Editing a minibinder against a RidA family protein

The target is a RidA family protein from Alphaproteobacteria.

Target sequence: MEKSMELLGSPIRTAAGIVPLSAAVRSGNLIFLSGQLALRDGALQGSDIAAQTGVVFDNIEVVLADAGSSLSQVVKATIWLRQASDFGEFNQLYATRFGDHRPARSAVVSELLIEGALVEIEVVAETAA

Starting minibinder sequence: QRPMTKREAKLNLARVLARQFGSEEAGRRFRRYALRKLKENPNISFPEFRRLAREEFYKIREEEERAAQ

Structure prediction before any mutation:
């Protein structure tokens, strides 16, 4: 597809119906991911920032790989942290997951919609060639 | 910085999906399948490779679920 837009991932079902979002959307050579939380099968995983950050990155990697991309192709990351005091530990884990890659980044403190969630990350990435 | 090639993207998908299994044996079985498909059809499109990979992924996961009953 030349300059097509593609909705990626299966629709997410809840008791209230289909959630109105895609896991990712490809537009041209860019892939926009929905914000990722430390959820597995709808349940929050991990009780502290280290555990939750790991799960969030694992979820991001799955969505990126399914779209033909990877963490090394991320161009922008947006981070919402529930507590400023978690930033130091979060940031060390973040750096480990990206390795030598340093995407553009915004990070702020915010309430999150999922009870118990400490971190949410949204990324934009480039597609494979 | 150039993006991954199509082949690199397929290999990465196989790696990421294999890690989703709790069992090393299941992960190795999945990787073996994925590599075989790439060897059988080196020019397989990414969407077709993804379809085959997901089909095998869910097949192995179903077998693991039955074995745990």
């Amino acid at each position: 597809m030349e300059k097509s837009m593609e909705l990626l991932g299966s629709p997410i079902r809840t008791a209230a119906g289909i959630v109105p979002l895609s896991a990712a959307v490809r537009s041209g050579n860019l892939i926009f991911l929905s914000g990722q939380l430390a959820l597995r099968d709808g349940a929050l995983q991990g009780s502290d920032i280290a555990a939750q950050t790991g799960v969030v990155f694992d979820n991001i990697e799955v969505v990126l790989a399914d779209a033909g991309s990877s963490l090394s192709q991320v161009v922008k990351a947006t981070i919402w942290l529930r507590q400023a005091s978690d930033f130091g530990e979060f940031n060390q884990l973040y750096a480990t997951r990206f390795g030598d890659h340093r995407p553009a980044r915004s990070a702020v403190v915010s309430e999150l919609l999922i009870e118990g969630a400490l971190v949410e990350i949204e990324v934009v990435a480039e597609t494979a060639a | 910085q150039r993006p991954m090639t199509k082949r690199e993207a397929k290999l990465n998908l196989a790696r990421v999906l294999a890690r989703q299994f709790g069992s090393e044996e299941a992960g190795r079985r999945f990787r073996r399948y994925a590599l075989r498909k790439l060897k059988e059809n080196p020019n397989i499109s990414f969407p077709e490779f993804r379809r085959l990979a997901r089909e095998e992924f869910y097949k192995i996961r179903e077998e693991e679920e039955r074995a745990a009953q």

Nothing here was measured: every structure and outcome comes from a computer prediction.

What happens when the starting binder receives M4K, R15A and V16A together? Predicted affinity decreases. In the binder's opening loop, K4 loses the methionine's packing on target S69, S70 and Q73 and its backbone hydrogen bond to A129. In helix 1, A15 gives up a salt bridge to target E61, while A16 touches E61 and V62 instead of V62 and A65. The binder shifts, trading other contacts too, and no single edit can be blamed. The start remains the working design.

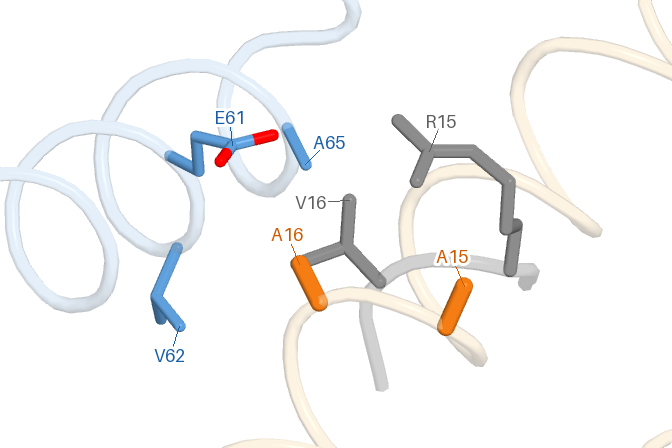
V16A and R15A near target E61, V62 and A65, with old side chains in gray, new ones in orange and target residues in blue. These views use one predicted model apiece and draw its polar contacts as dashes; a bond that most other predictions lack is treated as absent in the text.

How does F46H, in binder helix 3, fare? Predicted affinity is about unchanged. Phenylalanine rests on target D66 and G68; histidine still rests on G68 and hydrogen bonds to the backbone of A65, D66 and G68. A polar ring may recover in hydrogen bonds what it loses in nonpolar contact. F46 stays.

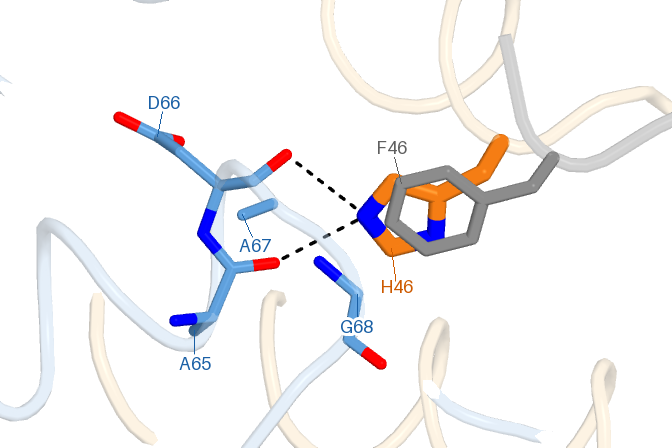
F46H beside target A65, D66, A67 and G68.

What comes of combining V16H, F46Y and R54Q? The design is far inferior by the score and is dropped. The model cannot place it reliably, so there are no new contacts to read. The edits disturb binder V16 on target V62 and A65, F46 on D66 and G68, and the salt bridge from R54 to D66, which neutral glutamine cannot form. Their separate costs are unknown.

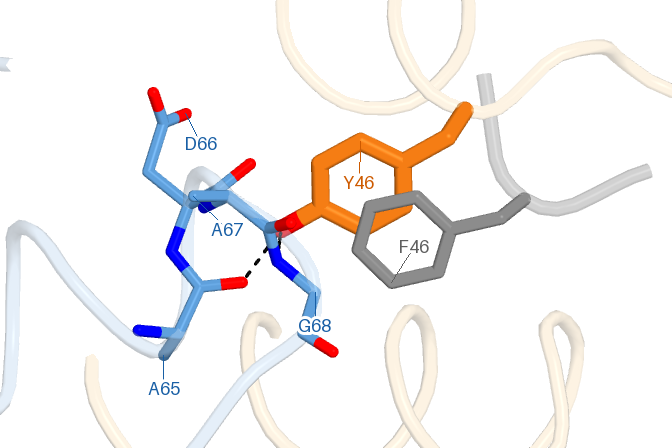
F46Y with target A65, D66, A67 and G68.

What does V16F do alone? Predicted affinity decreases, so valine stays. The ring lies against target E61 and A65 rather than V62 and A65. Nearby, binder L13 loses its contact with A65 and binder R19 its salt bridge to E61. The larger side chain probably keeps helix 1 from settling closely against the target helix.

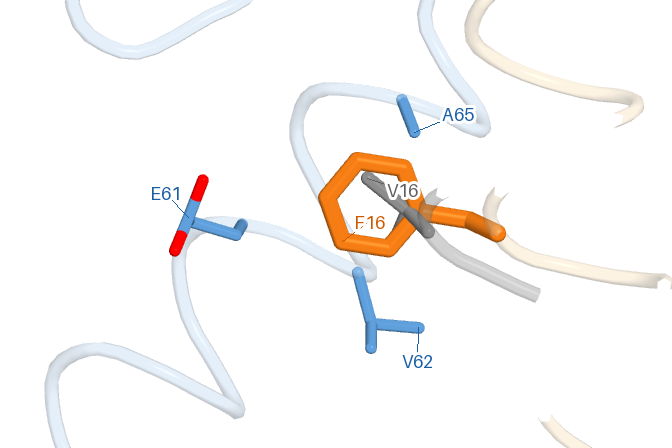
V16F next to target E61, V62 and A65.

What follows from reversing a charge in helix 1 with K6E? Predicted affinity holds about level. Lysine only grazes target A129, and glutamate has no lasting contact, so there seems little to lose. A salt bridge appears elsewhere, between binder R61 and target D41, without a net benefit. The edit is not kept.

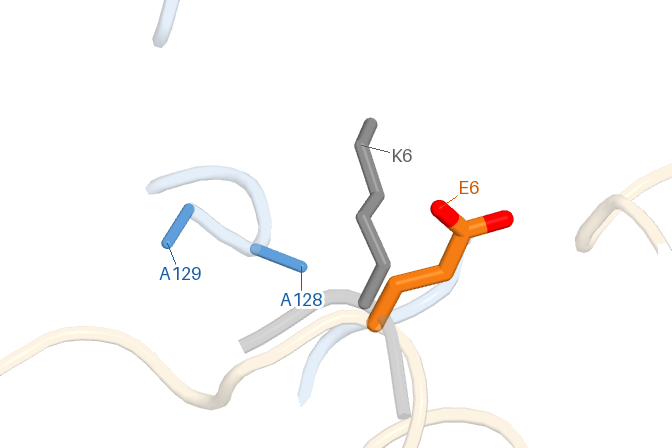
K6E near target A128 and A129.

How does the binder respond to A9G, also in helix 1? It is inferior by the score, and A9 stays. Alanine's methyl group sits against target G68, a contact that glycine loses. A target glycine leaves backbone exposed for a small side chain to cover, and the loss of that fit, perhaps with glycine's tendency to loosen helices, would explain the result.

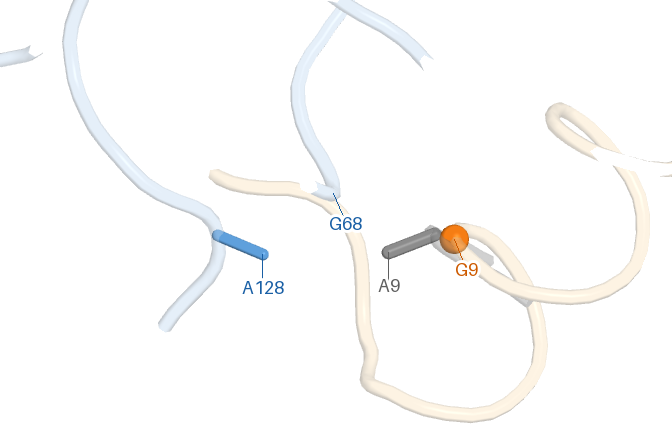
A9G with target G68 and A128.

What is the effect of P3Y, L13I and Q20A together? Predicted affinity decreases sharply, and no dependable bound arrangement emerges. Originally, binder P3 touches target A129, L13 touches A65 and Q20 touches V62. The edits add bulk to the loop while reshaping one helix 1 contact and shortening another, but this step cannot separate those effects. All are discarded.

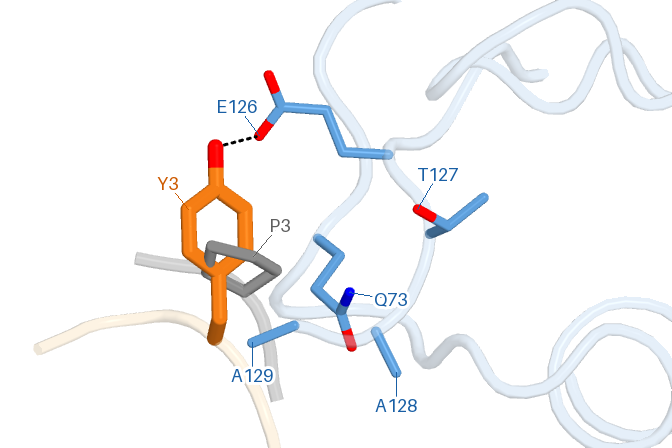
P3Y near target Q73 and E126 to A129.

Where does M4L leave the design? It is roughly equal by the score. Leucine loses methionine's packing on target S69, S70 and Q73 but keeps the backbone hydrogen bond to A129, and binder R61 again pairs with target D41. Either that packing matters little here or the new salt bridge offsets it. M4 stays.

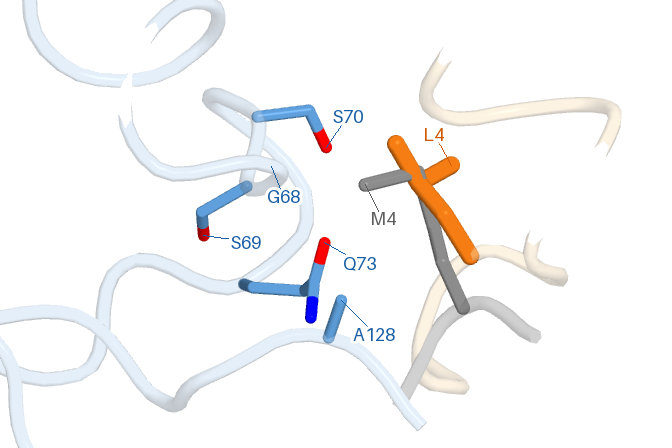
M4L among target G68, S69, S70, Q73 and A128.

What does V16P bring about? Predicted affinity decreases steeply, with no trustworthy placement of the binder. Proline lacks the amide hydrogen needed within a helix, so it likely distorts helix 1 just where valine meets target V62 and A65. The edit is rejected.

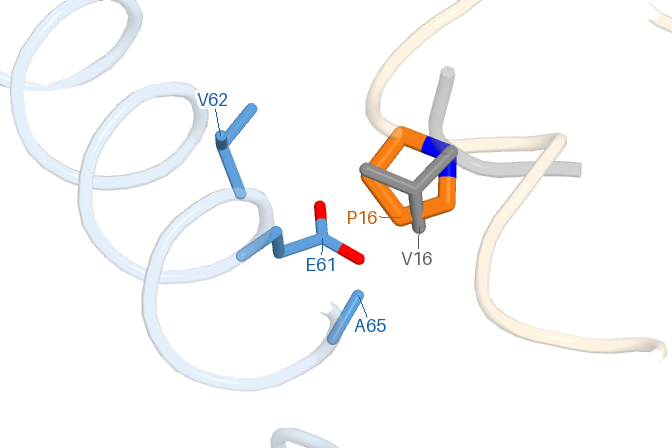
V16P beside target E61, V62 and A65.

How do M4Y, V16Y and F46I perform as a set? They are much inferior by the score, leave the binder's position uncertain and are dropped. They alter the binder's loop contact with target S69, S70 and Q73, its helix 1 contact with V62 and A65, and its helix 3 contact with D66 and G68. V16F makes a ring at position 16 suspect, but nothing here isolates it.

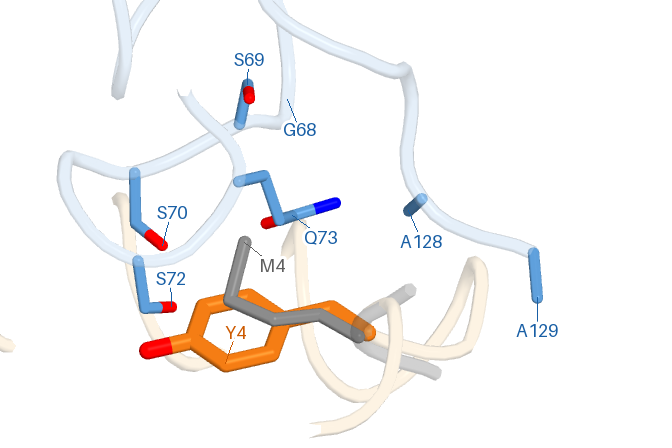
M4Y with target G68 to S70, S72, Q73, A128 and A129.

What about P3A, T5Q and L13T? Predicted affinity decreases greatly, and the model again finds no convincing complex. Binder P3 lies on target A129, T5 brushes A128 and A129, and L13 covers A65. Threonine is shorter, more polar and less suited to a helix than leucine, a plausible cost, though the loop edits may also contribute. The working design is still the start.

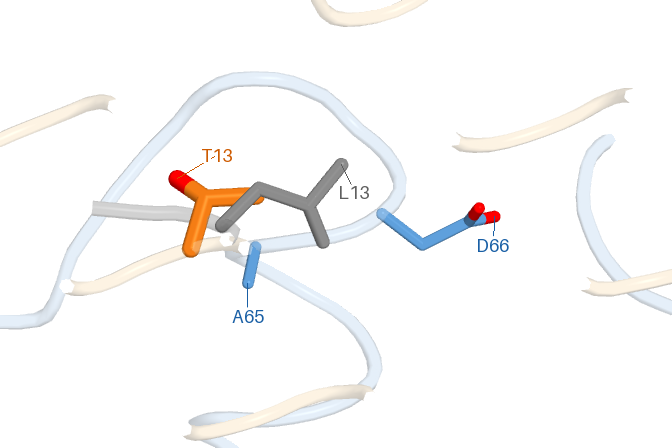
L13T near target A65 and D66.

What changes with Q20E, in helix 1? Predicted affinity increases. Glutamate is nearly the same shape as glutamine and keeps its packing on target V62, while its negative charge adds a salt bridge to R40 in a target loop. That added pairing is the likely source of the gain, and Q20E enters the working design.

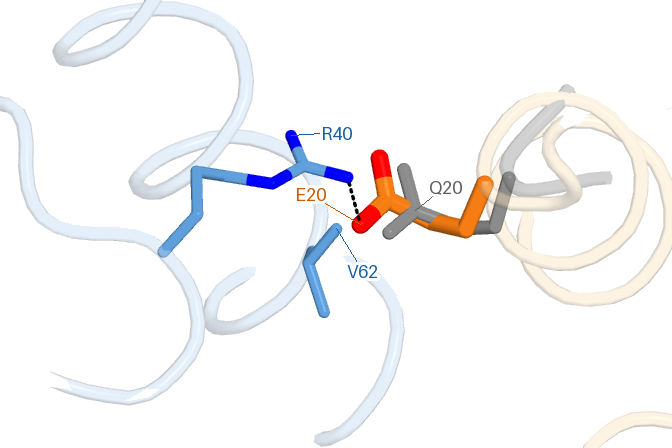
Q20E with target R40 and V62.

How does this design take A9L, N12I and R61E? The variant is far inferior by the score, cannot be positioned with confidence and is set aside. Leucine brings bulk where binder A9 meets target G68, and isoleucine cannot make the side-chain hydrogen bond from binder N12 to the backbone of target S69. Binder position 61, in helix 3, turns negative near target D41, which it had only skimmed. Any of these could contribute.

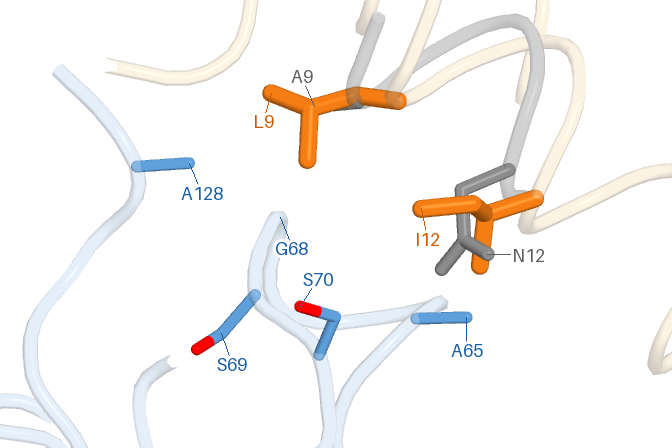
A9L and N12I near target A65, G68, S69, S70 and A128.

What does M4Y do by itself? Predicted affinity decreases, so M4 stays. Tyrosine keeps the contact with target S70 and the backbone hydrogen bond to A129, but loses the packing on S69 and a hydrogen bond from the binder backbone to Q73. The ring may sit awkwardly in this version of the loop. Lost packing alone is a weak explanation, since M4L shed it without penalty.

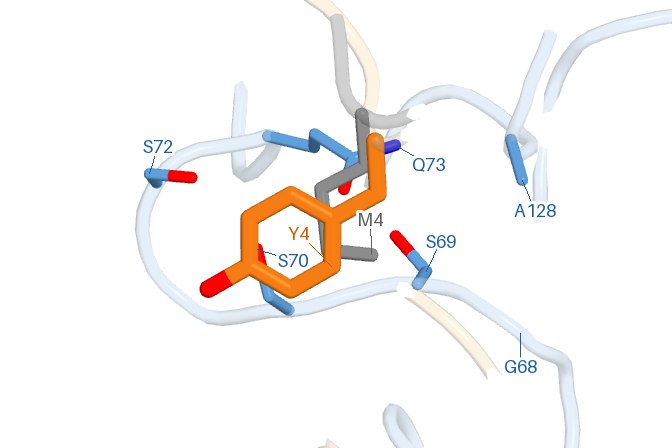
M4Y beside target G68 to S70, S72, Q73 and A128.

What results from P3R, one position earlier in the loop? The design is superior by the score. Arginine keeps proline's contact with target A129 and adds hydrogen bonds to T127 and to the backbone of T127 and A128, while binder M4 now also reaches A128. A long hydrogen bond donor appears to suit the exposed end of the target chain. P3R joins Q20E in the working design.

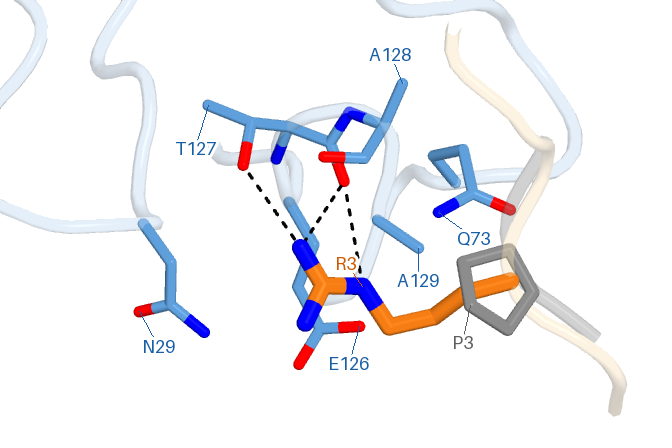
P3R with target N29, Q73 and E126 to A129.

What is the outcome of R19Y, in helix 1? Predicted affinity decreases. Arginine forms a salt bridge with target E61, though it also lies near the like-charged R97. Tyrosine makes no stable contact, and binder V16 loses its own contact with E61. The attraction to E61 seems to outweigh any repulsion from R97, and R19 is retained.

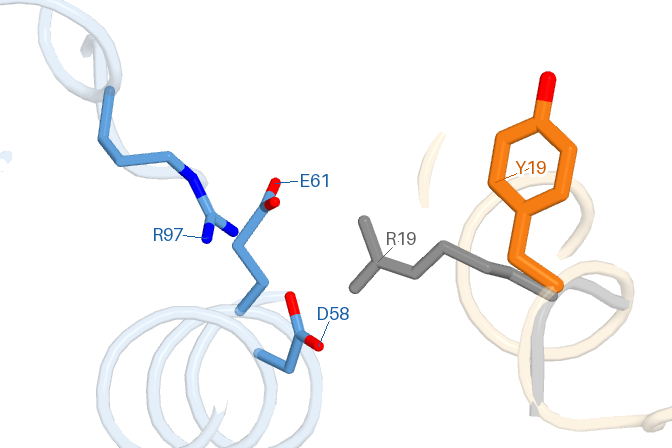
R19Y near target D58, E61 and R97.

How does R54K, in helix 3, compare? Predicted affinity stays about the same. Lysine preserves the salt bridge to target D66 and also packs against it, suggesting that either positive side chain can serve here. The working design keeps R54.

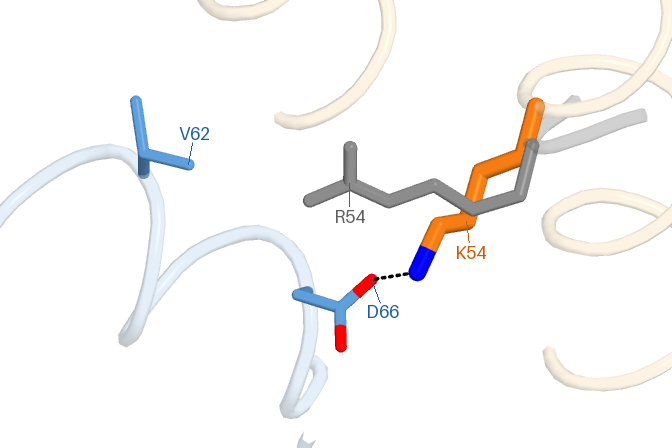
R54K with target V62 and D66.

What do Q1M, K6H and F46A do together? The design is far inferior by the score. Binder M1 exchanges hydrogen bonds to target H101 and the S72 backbone for packing on Q73. Binder H6 keeps touching target A129, adding contact with A128 and a hydrogen bond to the A129 backbone. Binder A46 loses all of the ring's packing on target D66, A67 and G68. Losing that cover is a plausible cause, but it is not isolated from the other edits. None is kept.

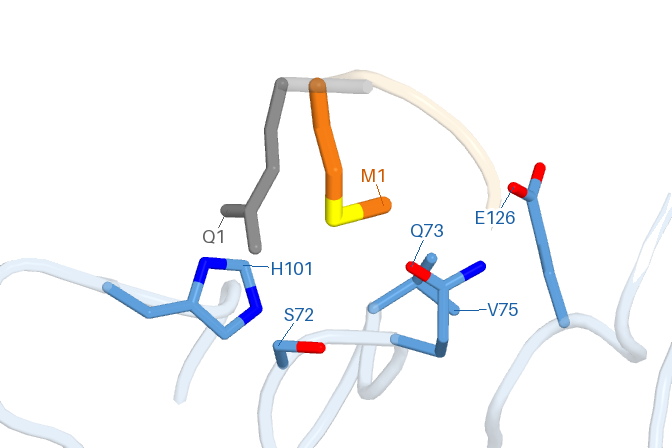
Q1M near target S72, Q73, V75, H101 and E126.

What happens when M4Y, P47N and R54K are combined? Predicted affinity increases, and all three are carried forward. Binder Y4 matches methionine's packing on target S69, S70, Q73 and A128 and keeps the backbone bond to A129, though not the one to Q73. K54 maintains the salt bridge to target D66, and position 47, in helix 3, has no persistent target contact before or after. Binder R3 even loses its hydrogen bonds to target T127, so the contacts do not explain the gain. M4Y alone was inferior before P3R was present, which suggests that context matters; no single edit can take the credit.

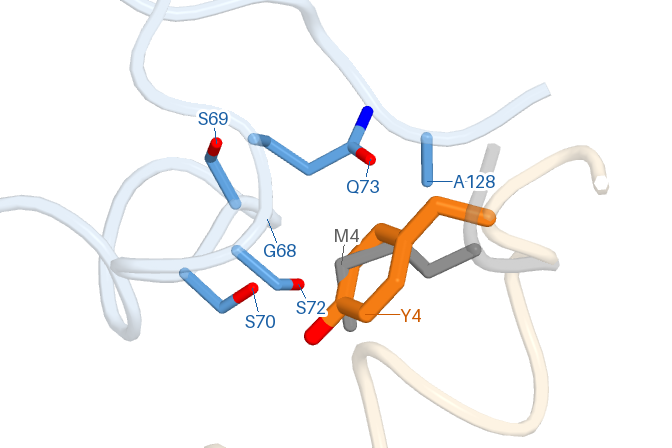
M4Y among target G68 to S70, S72, Q73 and A128.

This design, carrying P3R, M4Y, Q20E, P47N and R54K, is the best overall. It is far superior to the start by the score, and its interface is confidently predicted.

Final minibinder sequence: QRRYTKREAKLNLARVLAREFGSEEAGRRFRRYALRKLKENPNISFNEFRRLAKEEFYKIREEEERAAQ

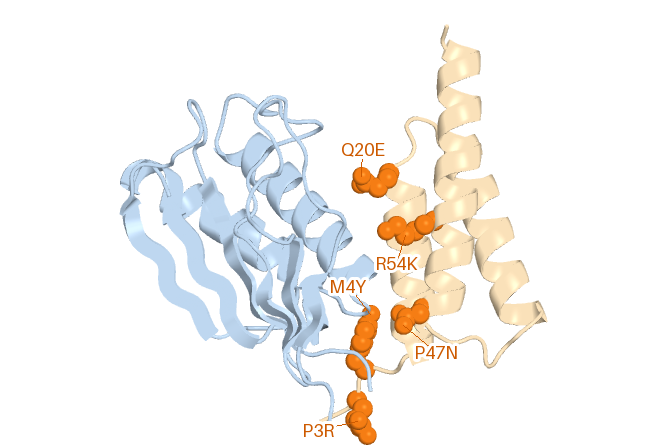
The final complex, with the target in pale blue, the binder in pale orange and side chains that differ from the start as orange spheres.

The predictions favor a binder that lays helix 1 closely along the target helix bearing V62 and A65 and the loop that follows. Compact nonpolar side chains suit this surface: alanine at binder position 9 against target G68, and valine at 16 against V62 and A65. Binder L13 on target A65 and N12 bonding to the S69 backbone complete this stretch, although neither was edited alone.

Around it, the predictions favor complementary charges: binder E20 for target R40, R15 and R19 for target E61, with R19 also reaching D58, and arginine or lysine at binder 54 for target D66. In helix 3, binder R50 also holds the D66 backbone, and position 46 accepts phenylalanine or histidine over target G68. In the opening loop, arginine is favored over proline at binder position 3, beside target A129. Position 4 bonds to that same residue through its backbone and accepts methionine, leucine or, in the final context, tyrosine.

The predictions argue against glycine at binder position 9, proline or a bulky ring at 16, and tyrosine in place of the positive charge at 19. Alanine at 46 and replacements for L13 also deserve caution, though they were tested only alongside other edits.